# Nanobody edits against a CARD domain-containing protein

The target is a CARD domain-containing protein from Astyanax mexicanus.

Target sequence: LPGSPGREPLNCRDESFVDRNRAELVQRVSSVMPLADVLMSRGMLKNEPYSEIQAERTSQAKMRALFRFLKGRNQKVAFFHALKKNEPFLVEELEGERSTN

Starting nanobody, numbered sequentially along the chain: QVQLVESGGGLVQPRGSLRLSCAASGFTFSIRSTSWYRQAPGKEREMVSTIYKKDGYTNYSDSVKGRFTISRDNAKNTVYLHMNSLKPEDTAVYYCNAYARGETPWGQGTQVTVSS

Structure prediction before any mutation:
């Protein structure tokens, strides 16, 4: 089928990756603040949410806090791109796990 | 079938050290990423550290960074967690999980207790 004009299928895939892997990302992301830093630098995460994430003591708690503020598609796409840069081996494994089944 | 057996836990005083071992059957650690997790009573299992199959790549949770070191000995087909400067908050059952295509079940873990 022809694609829709002006639509970005990769953004849907990127958002879907984040939503589908939410539990794994909470458990396996080891350094959350670099991801939060990227979002903040792009204006997608404000000072109060950033401080809340920073204050959490475990990586799991930090990721849960981050996800509470990750509401829109554009934020999830930016998060995915930051994740791919900062945690490329985790992303590769999560994509690979889907393909082996 | 892949199986993992954790060992090396015990009772230790604060600021002490332990080395945990994760032995595998049914696969070779050099081709799989492996994580240590821990679970304290009444809490979720939380990530501690990962060693990726690609050499030289490791990650640590903020709570253990600088105190714990994960390593892999391919000749012994074993992954280690070297724990230093232990604190009572490190008390938990520790589990390893070697991610593979398909499922890797959790083992029974090894208990680490840091006394007051």

All structures here are computed, and every change in binding is a model's prediction rather than a measurement.

## K54I+Y57F

What does K54I+Y57F do to the starting design?

Prediction: It weakens binding sharply. The binder's K54 and Y57, both in CDR2, rest against F89 of the target. Greasier side chains might seem to suit that ring, but the candidate has no reliable pose, so the contacts cannot explain the loss. The starting design remains the current lead.

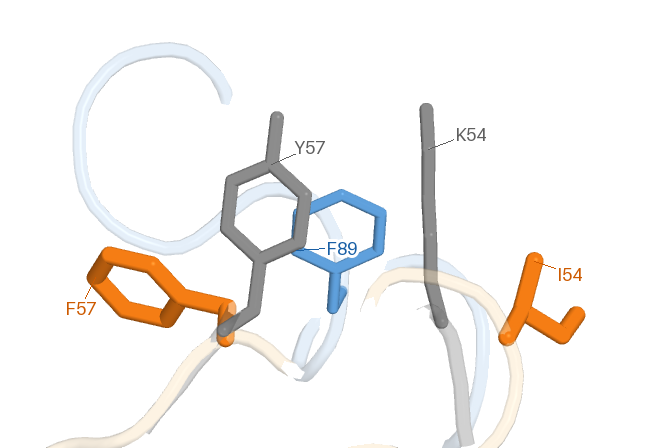
K54I+Y57F overlaid on the earlier pose beside target F89, with old side chains gray, new ones orange and target residues blue. Each close-up shows one of several predicted models, with close polar atoms joined by dashes; the text counts only contacts that most of the models share.

## Y52F+R101A

How does the nanobody fare with Y52F+R101A?

Prediction: Binding is much weaker. Y52 in CDR2 lies against target F89 and E93, while R101 in CDR3 only grazes target T100. The edits remove a hydroxyl and a positive charge, either of which could matter near an acidic surface. The model cannot place this candidate with confidence.

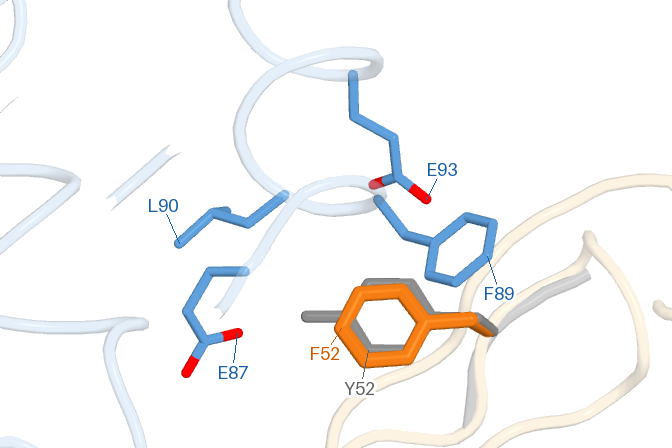
Y52F overlaid on the earlier pose, with target E87, F89, L90 and E93.

## K54F+Y57F+N59T

What follows from K54F+Y57F+N59T in CDR2?

Prediction: Binding drops steeply. The phenylalanines replace residues that touch target F89, and threonine shortens the binder's N59, which hydrogen-bonds to target S30 and E87. Threonine may not reach those partners, though without a dependable pose that is only an inference.

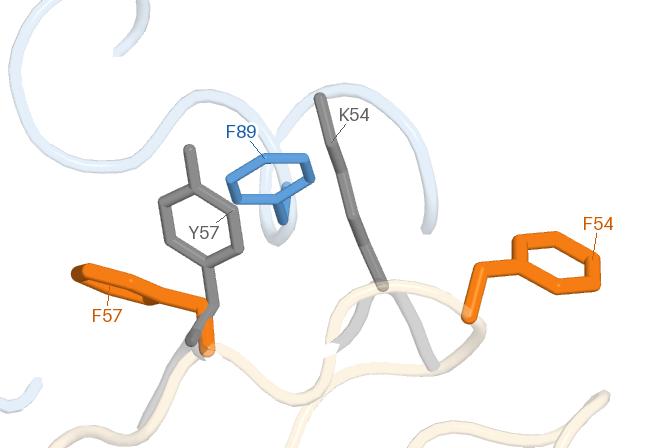
K54F and Y57F overlaid on the earlier pose near target F89.

## S33N+K54S+N59L+R101S

Does S33N+K54S+N59L+R101S change binding?

Prediction: It weakens binding greatly, and no clear pose emerges. In the current lead, S33 of CDR1 hydrogen-bonds to target E93. Asparagine needs more room there, and leucine cannot make N59's bonds to target S30 and E87. The serines also remove positive charges, so there are several possible causes.

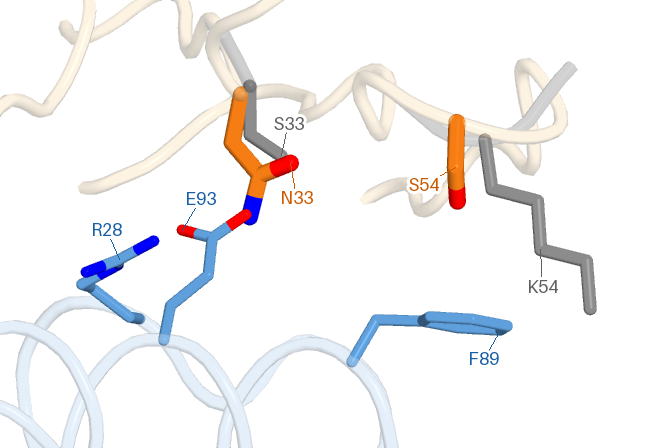
S33N and K54S overlaid on the earlier pose, with target R28, F89 and E93.

## D55H+Y99W

What comes of D55H in CDR2 together with Y99W in CDR3?

Prediction: The pair strengthens binding. The binder's D55 has no lasting contact, whereas H55 settles against target F89. Y99 touches target R28, and the broader W99 reaches E24 and E93 as well. Elsewhere, the binder's S33 gains a hydrogen bond to target R28, and N59 loses its bond to target S30.

Wider packing probably helps, although the two edits cannot be credited separately. Both carry forward in the new current lead.

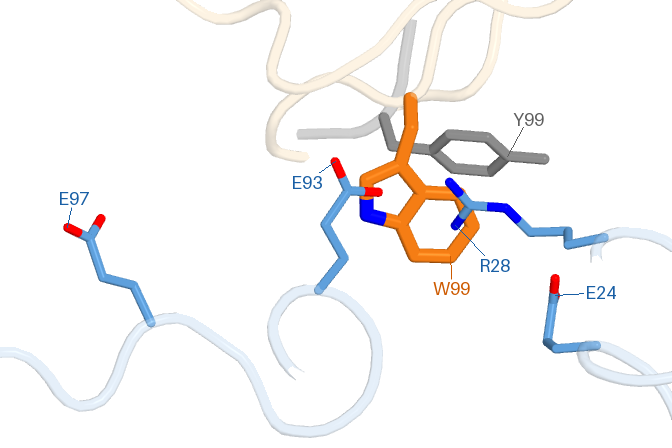
Y99W among target E24, R28, E93 and E97.

## Y52R+N59A

How does Y52R+N59A compare with the current lead?

Prediction: Binding is far weaker, with no trustworthy pose. The binder's Y52 now packs against target F89, L90 and E93. Arginine could in principle pair with the glutamate, but it is probably a poor substitute for a ring against the nonpolar residues. Alanine also gives up N59's hydrogen bond to target E87.

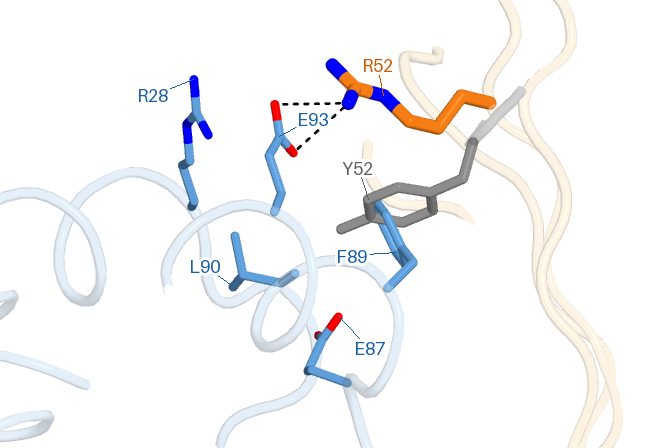
Y52R with target R28, E87, F89, L90 and E93.

## S33Y+W99H

What is the effect of S33Y+W99H?

Prediction: A large loss of binding. The binder's small S33 hydrogen-bonds to target R28 and E93, where tyrosine may be too bulky. Histidine offers less surface than W99 to target E24, R28 and E93. The candidate's placement is too uncertain to confirm either idea.

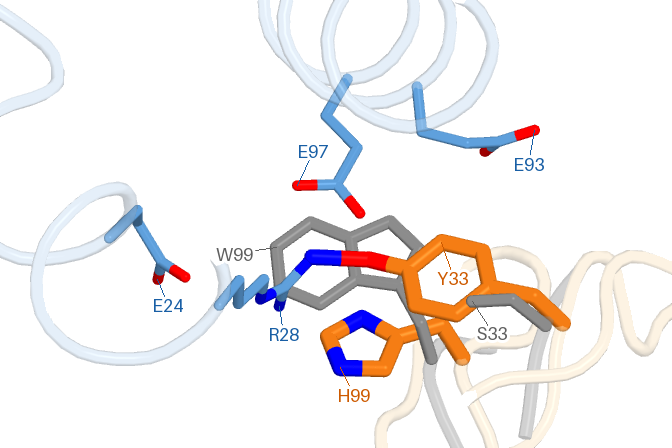
S33Y+W99H near target E24, R28, E93 and E97.

## Y52K+N59T

Where does Y52K+N59T leave binding?

Prediction: Well below that of the current lead, and without a settled pose. Lysine puts a flexible, charged chain where the binder's Y52 covers target F89, L90 and E93. Threonine replaces the amide that bonds to target E87. As with Y52R+N59A, the two positions' effects cannot be separated.

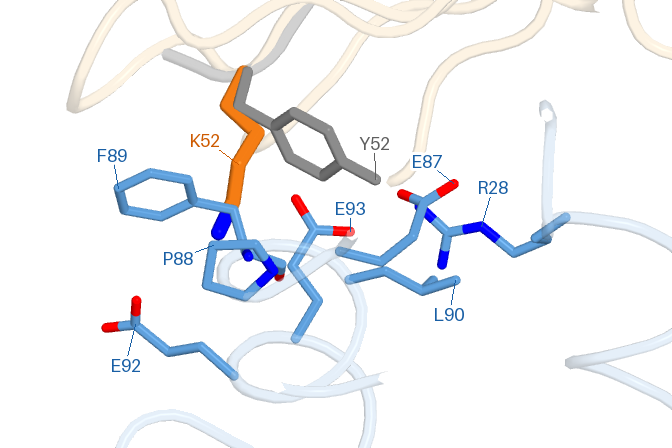
Y52K overlaid on the earlier pose, with target residues including F89, L90 and E93.

## H55I+W99D

What happens with H55I+W99D?

Prediction: Binding weakens severely, and the model finds no convincing pose. Isoleucine replaces the binder's H55 ring against target F89. Aspartate removes W99's broad surface and would put a negative charge near target E24 and E93, where repulsion may outweigh any attraction to R28.

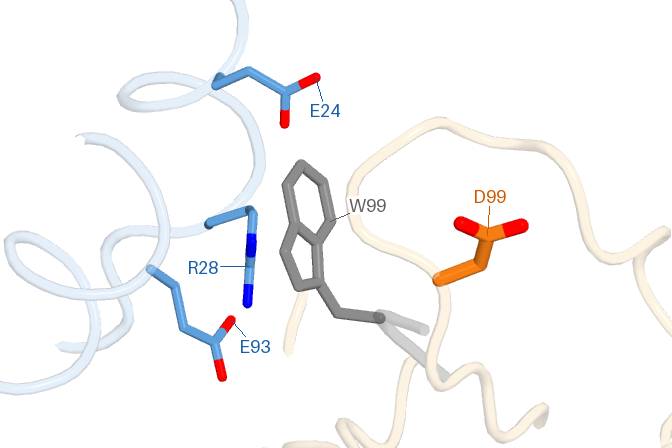
W99D overlaid on the earlier pose, with target E24, R28 and E93.

## H55S+Y57K

How does the interface respond to H55S+Y57K?

Prediction: Binding weakens. The binder's S55 and K57 still touch target F89, as H55 and Y57 do, so the contacts alone do not account for the decline. Rings may fit against phenylalanine better than a short hydroxyl group and a flexible chain. The current lead stays.

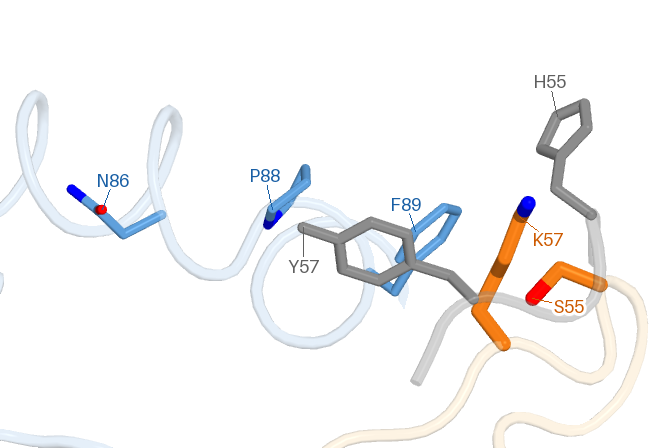
H55S+Y57K beside target N86, P88 and F89.

## R32K+S33D

What does R32K+S33D in CDR1 do?

Prediction: It weakens binding by a wide margin, leaving the pose unresolved. The binder's R32 only brushes target E93 and G96, and lysine keeps its charge. S33 bonds to target R28 and E93, so aspartate would sit next to another acid. That repulsion is a plausible cause, though it is not tested alone.

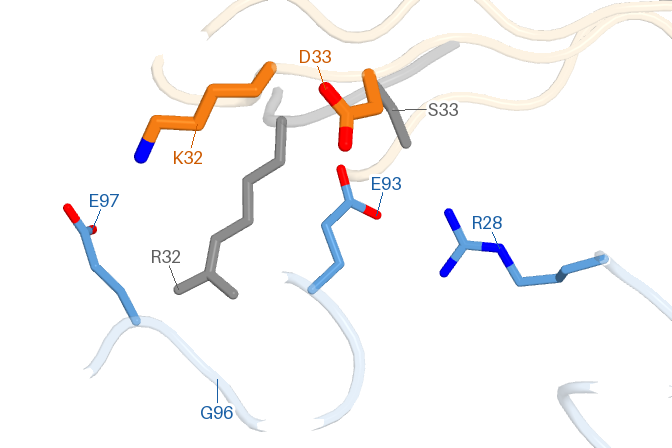
R32K+S33D overlaid on the earlier pose, with target R28, E93, G96 and E97.

## Y52K+Y57V+N59R+W99D

How does Y52K+Y57V+N59R+W99D fare?

Prediction: Binding falls heavily, with no credible pose. The binder loses both tyrosines that meet target F89, along with the asparagine that bonds to target E87. Aspartate again replaces W99 near target E24 and E93. Any attraction between the new arginine and E87 appears unable to make up for the rest.

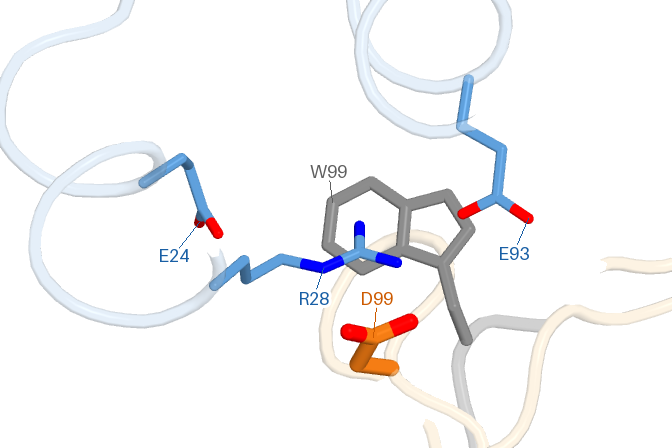
W99D overlaid on the earlier pose near target E24, R28 and E93.

## T34Q+K54P+Y57H+G102L

What results from T34Q+K54P+Y57H+G102L?

Prediction: Binding strengthens. The binder's H57 keeps a ring against target F89, while P54 gives up K54's contact with F89 and its salt bridge to target E92. Positions 34 in CDR1 and 102 in CDR3 make no persistent contact before or after. Elsewhere, the binder's R32 gains packing against target E97, and framework M47 loses touch with target R28.

These contacts do not clearly explain the gain. Proline may stiffen CDR2, or the other edits may adjust the loops. All four enter the current lead.

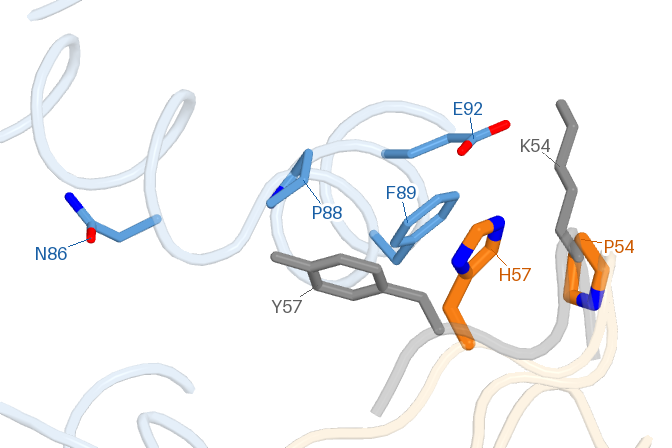
K54P and Y57H with target N86, P88, F89 and E92.

## H57L+N59Q

What does H57L+N59Q mean for binding?

Prediction: It becomes much weaker, and the pose is uncertain. Leucine replaces the binder's ring against target F89. Glutamine keeps N59's amide but extends it by a carbon, which may spoil the hydrogen bond to target E87. Similar chemistry need not give the same geometry.

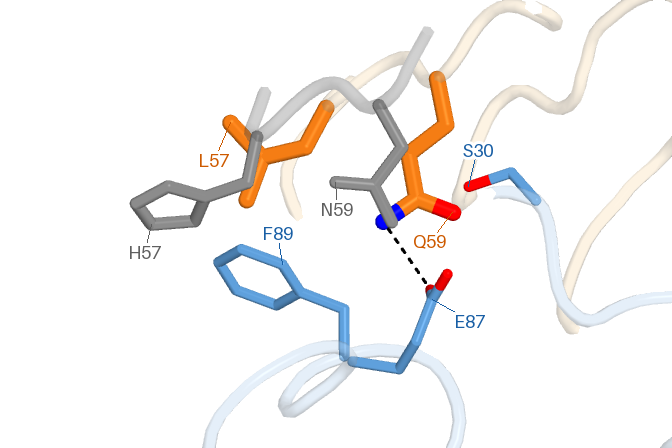
H57L+N59Q near target S30, E87 and F89.

## H57G+W99Y

How does H57G+W99Y compare?

Prediction: This candidate binds more weakly than the current lead. With no side chain, the binder's G57 scarcely reaches target F89. At this stage W99 packs only against target R28, and Y99 does the same. Framework D62 also loses its hydrogen bond to target S31. Thinner cover over F89 may contribute, but the smaller ring at 99 could too.

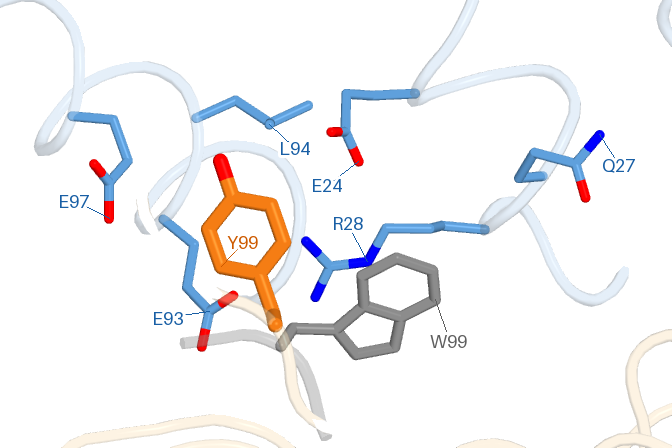
W99Y with target residues including E24, R28, E93 and E97.

## S33A+Y52R

What is the outcome of S33A+Y52R?

Prediction: Binding is greatly weakened. Alanine lacks the hydroxyl through which the binder's S33 bonds to target R28 and E93. Arginine removes Y52's ring from target F89 and L90 and may bring a like charge near R28. With no reliable pose, either edit could be responsible.

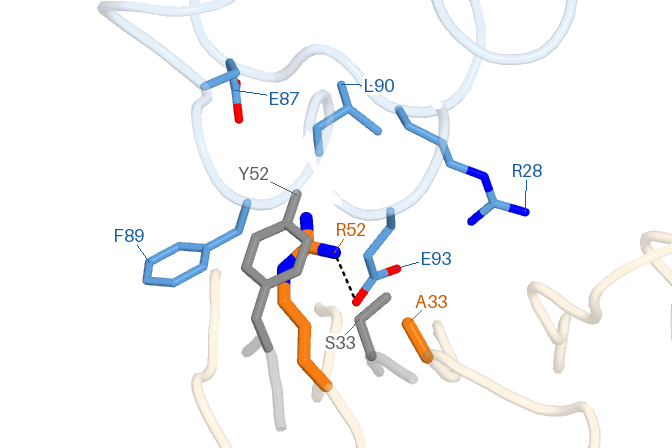
S33A+Y52R with target R28, E87, F89, L90 and E93.

## Y52R+H57Q

How does binding respond to Y52R+H57Q?

Prediction: It weakens sharply, and the candidate cannot be placed confidently. The binder's S33 and N59 are untouched this time, but both edits exchange a ring against target F89 for a flexible polar chain. The result fits a preference for aromatic packing on this patch.

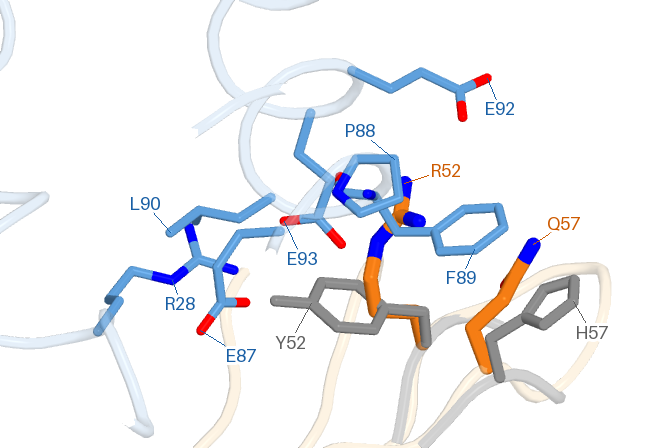
Y52R+H57Q overlaid on the earlier pose, with target residues including F89, L90 and E93.

## R32H+S33L+Y52L+N59F

What does R32H+S33L+Y52L+N59F bring?

Prediction: A steep decline in binding, with no stable placement. The binder's R32 now forms a salt bridge with target E97 and a hydrogen bond to the E93 backbone, which the shorter, mostly neutral histidine is unlikely to keep. Nonpolar side chains cannot make the bonds of S33 and N59, and leucine removes the ring at 52. Too much changes to single out a cause.

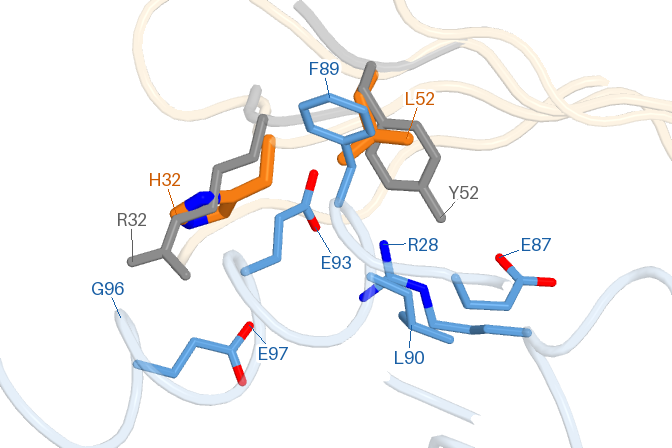
R32H and Y52L overlaid on the earlier pose, with target residues including F89, L90, E93 and E97.

## R32K+W99R+T104K

What happens with R32K+W99R+T104K?

Prediction: These edits strengthen binding. Where the binder's W99 packs against target R28, R99 forms salt bridges with target E24, E93 and E97, despite lying near R28's like charge. T104 in CDR3 has no regular contact, but K104 pairs with target E97. K32 gives up R32's bonds and only skims target E93.

Elsewhere, the binder's Y52 gains a hydrogen bond to target R28, N59 regains its bond to target S30, and framework E44 packs against target Q60. The binder loses S33's bond to target R28, Y37's bond to the target Q27 backbone and E46's contact with target T58.

Matching positive charges to the glutamate cluster probably drives the gain, though no edit is isolated. All three are kept.

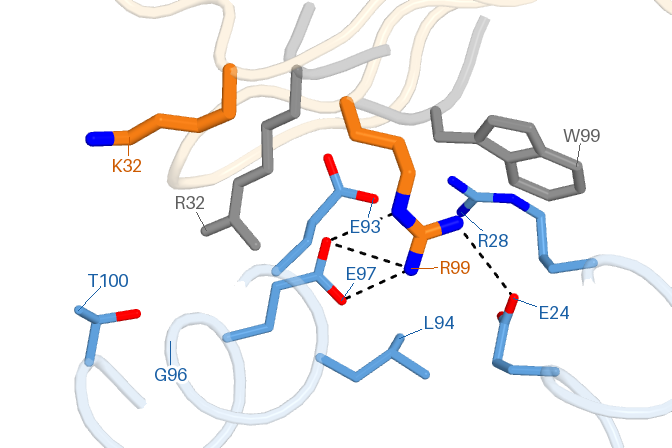
R32K and W99R with target residues including E24, R28, E93 and E97.

## The final design

Which design is best overall?

Prediction: The last candidate, which carries R32K+T34Q+K54P+D55H+Y57H+Y99R+G102L+T104K relative to the start. It is predicted to bind far more strongly than the starting nanobody, and its modelled interface is confident.

Final sequence: QVQLVESGGGLVQPRGSLRLSCAASGFTFSIKSQSWYRQAPGKEREMVSTIYKPHGHTNYSDSVKGRFTISRDNAKNTVYLHMNSLKPEDTAVYYCNARARLEKPWGQGTQVTVSS

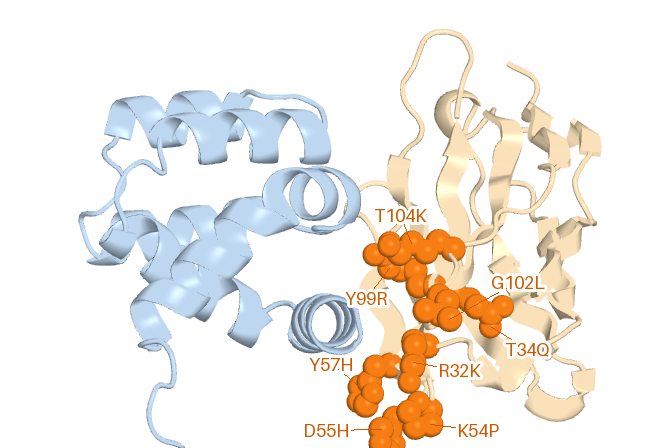
The final complex, with the target pale blue, the binder pale orange and the side chains that differ from the start as orange spheres.

## What does this target want from a binder?

The predictions favor positive charge facing the target's helical glutamates E24, E93 and E97, supplied here by the binder's R99 and K104. Tryptophan at 99 also features in a gain, so broad packing may be another way to use that site.

On target F89 and L90, they favor rings from CDR2. Tyrosine at binder position 52 covers both residues and bonds to target R28, while histidine or tyrosine at 57 meets F89. Short polar side chains complete the fit, with the binder's S33 bonding to target E93 and N59 to target S30 and E87. The framework also takes part: E44 pairs with target R64, the R45 backbone bonds to target Q60, M47 rests on target S30 and D62 bonds to target S31.

The predictions argue against aspartate at binder positions 33 or 99, and against replacing the CDR2 rings with small or flexible side chains. Every candidate that alters S33, Y52 or N59 is predicted to bind much more weakly, even when the substitution is conservative. Because edits always come in groups, these preferences are inferred from patterns across candidates.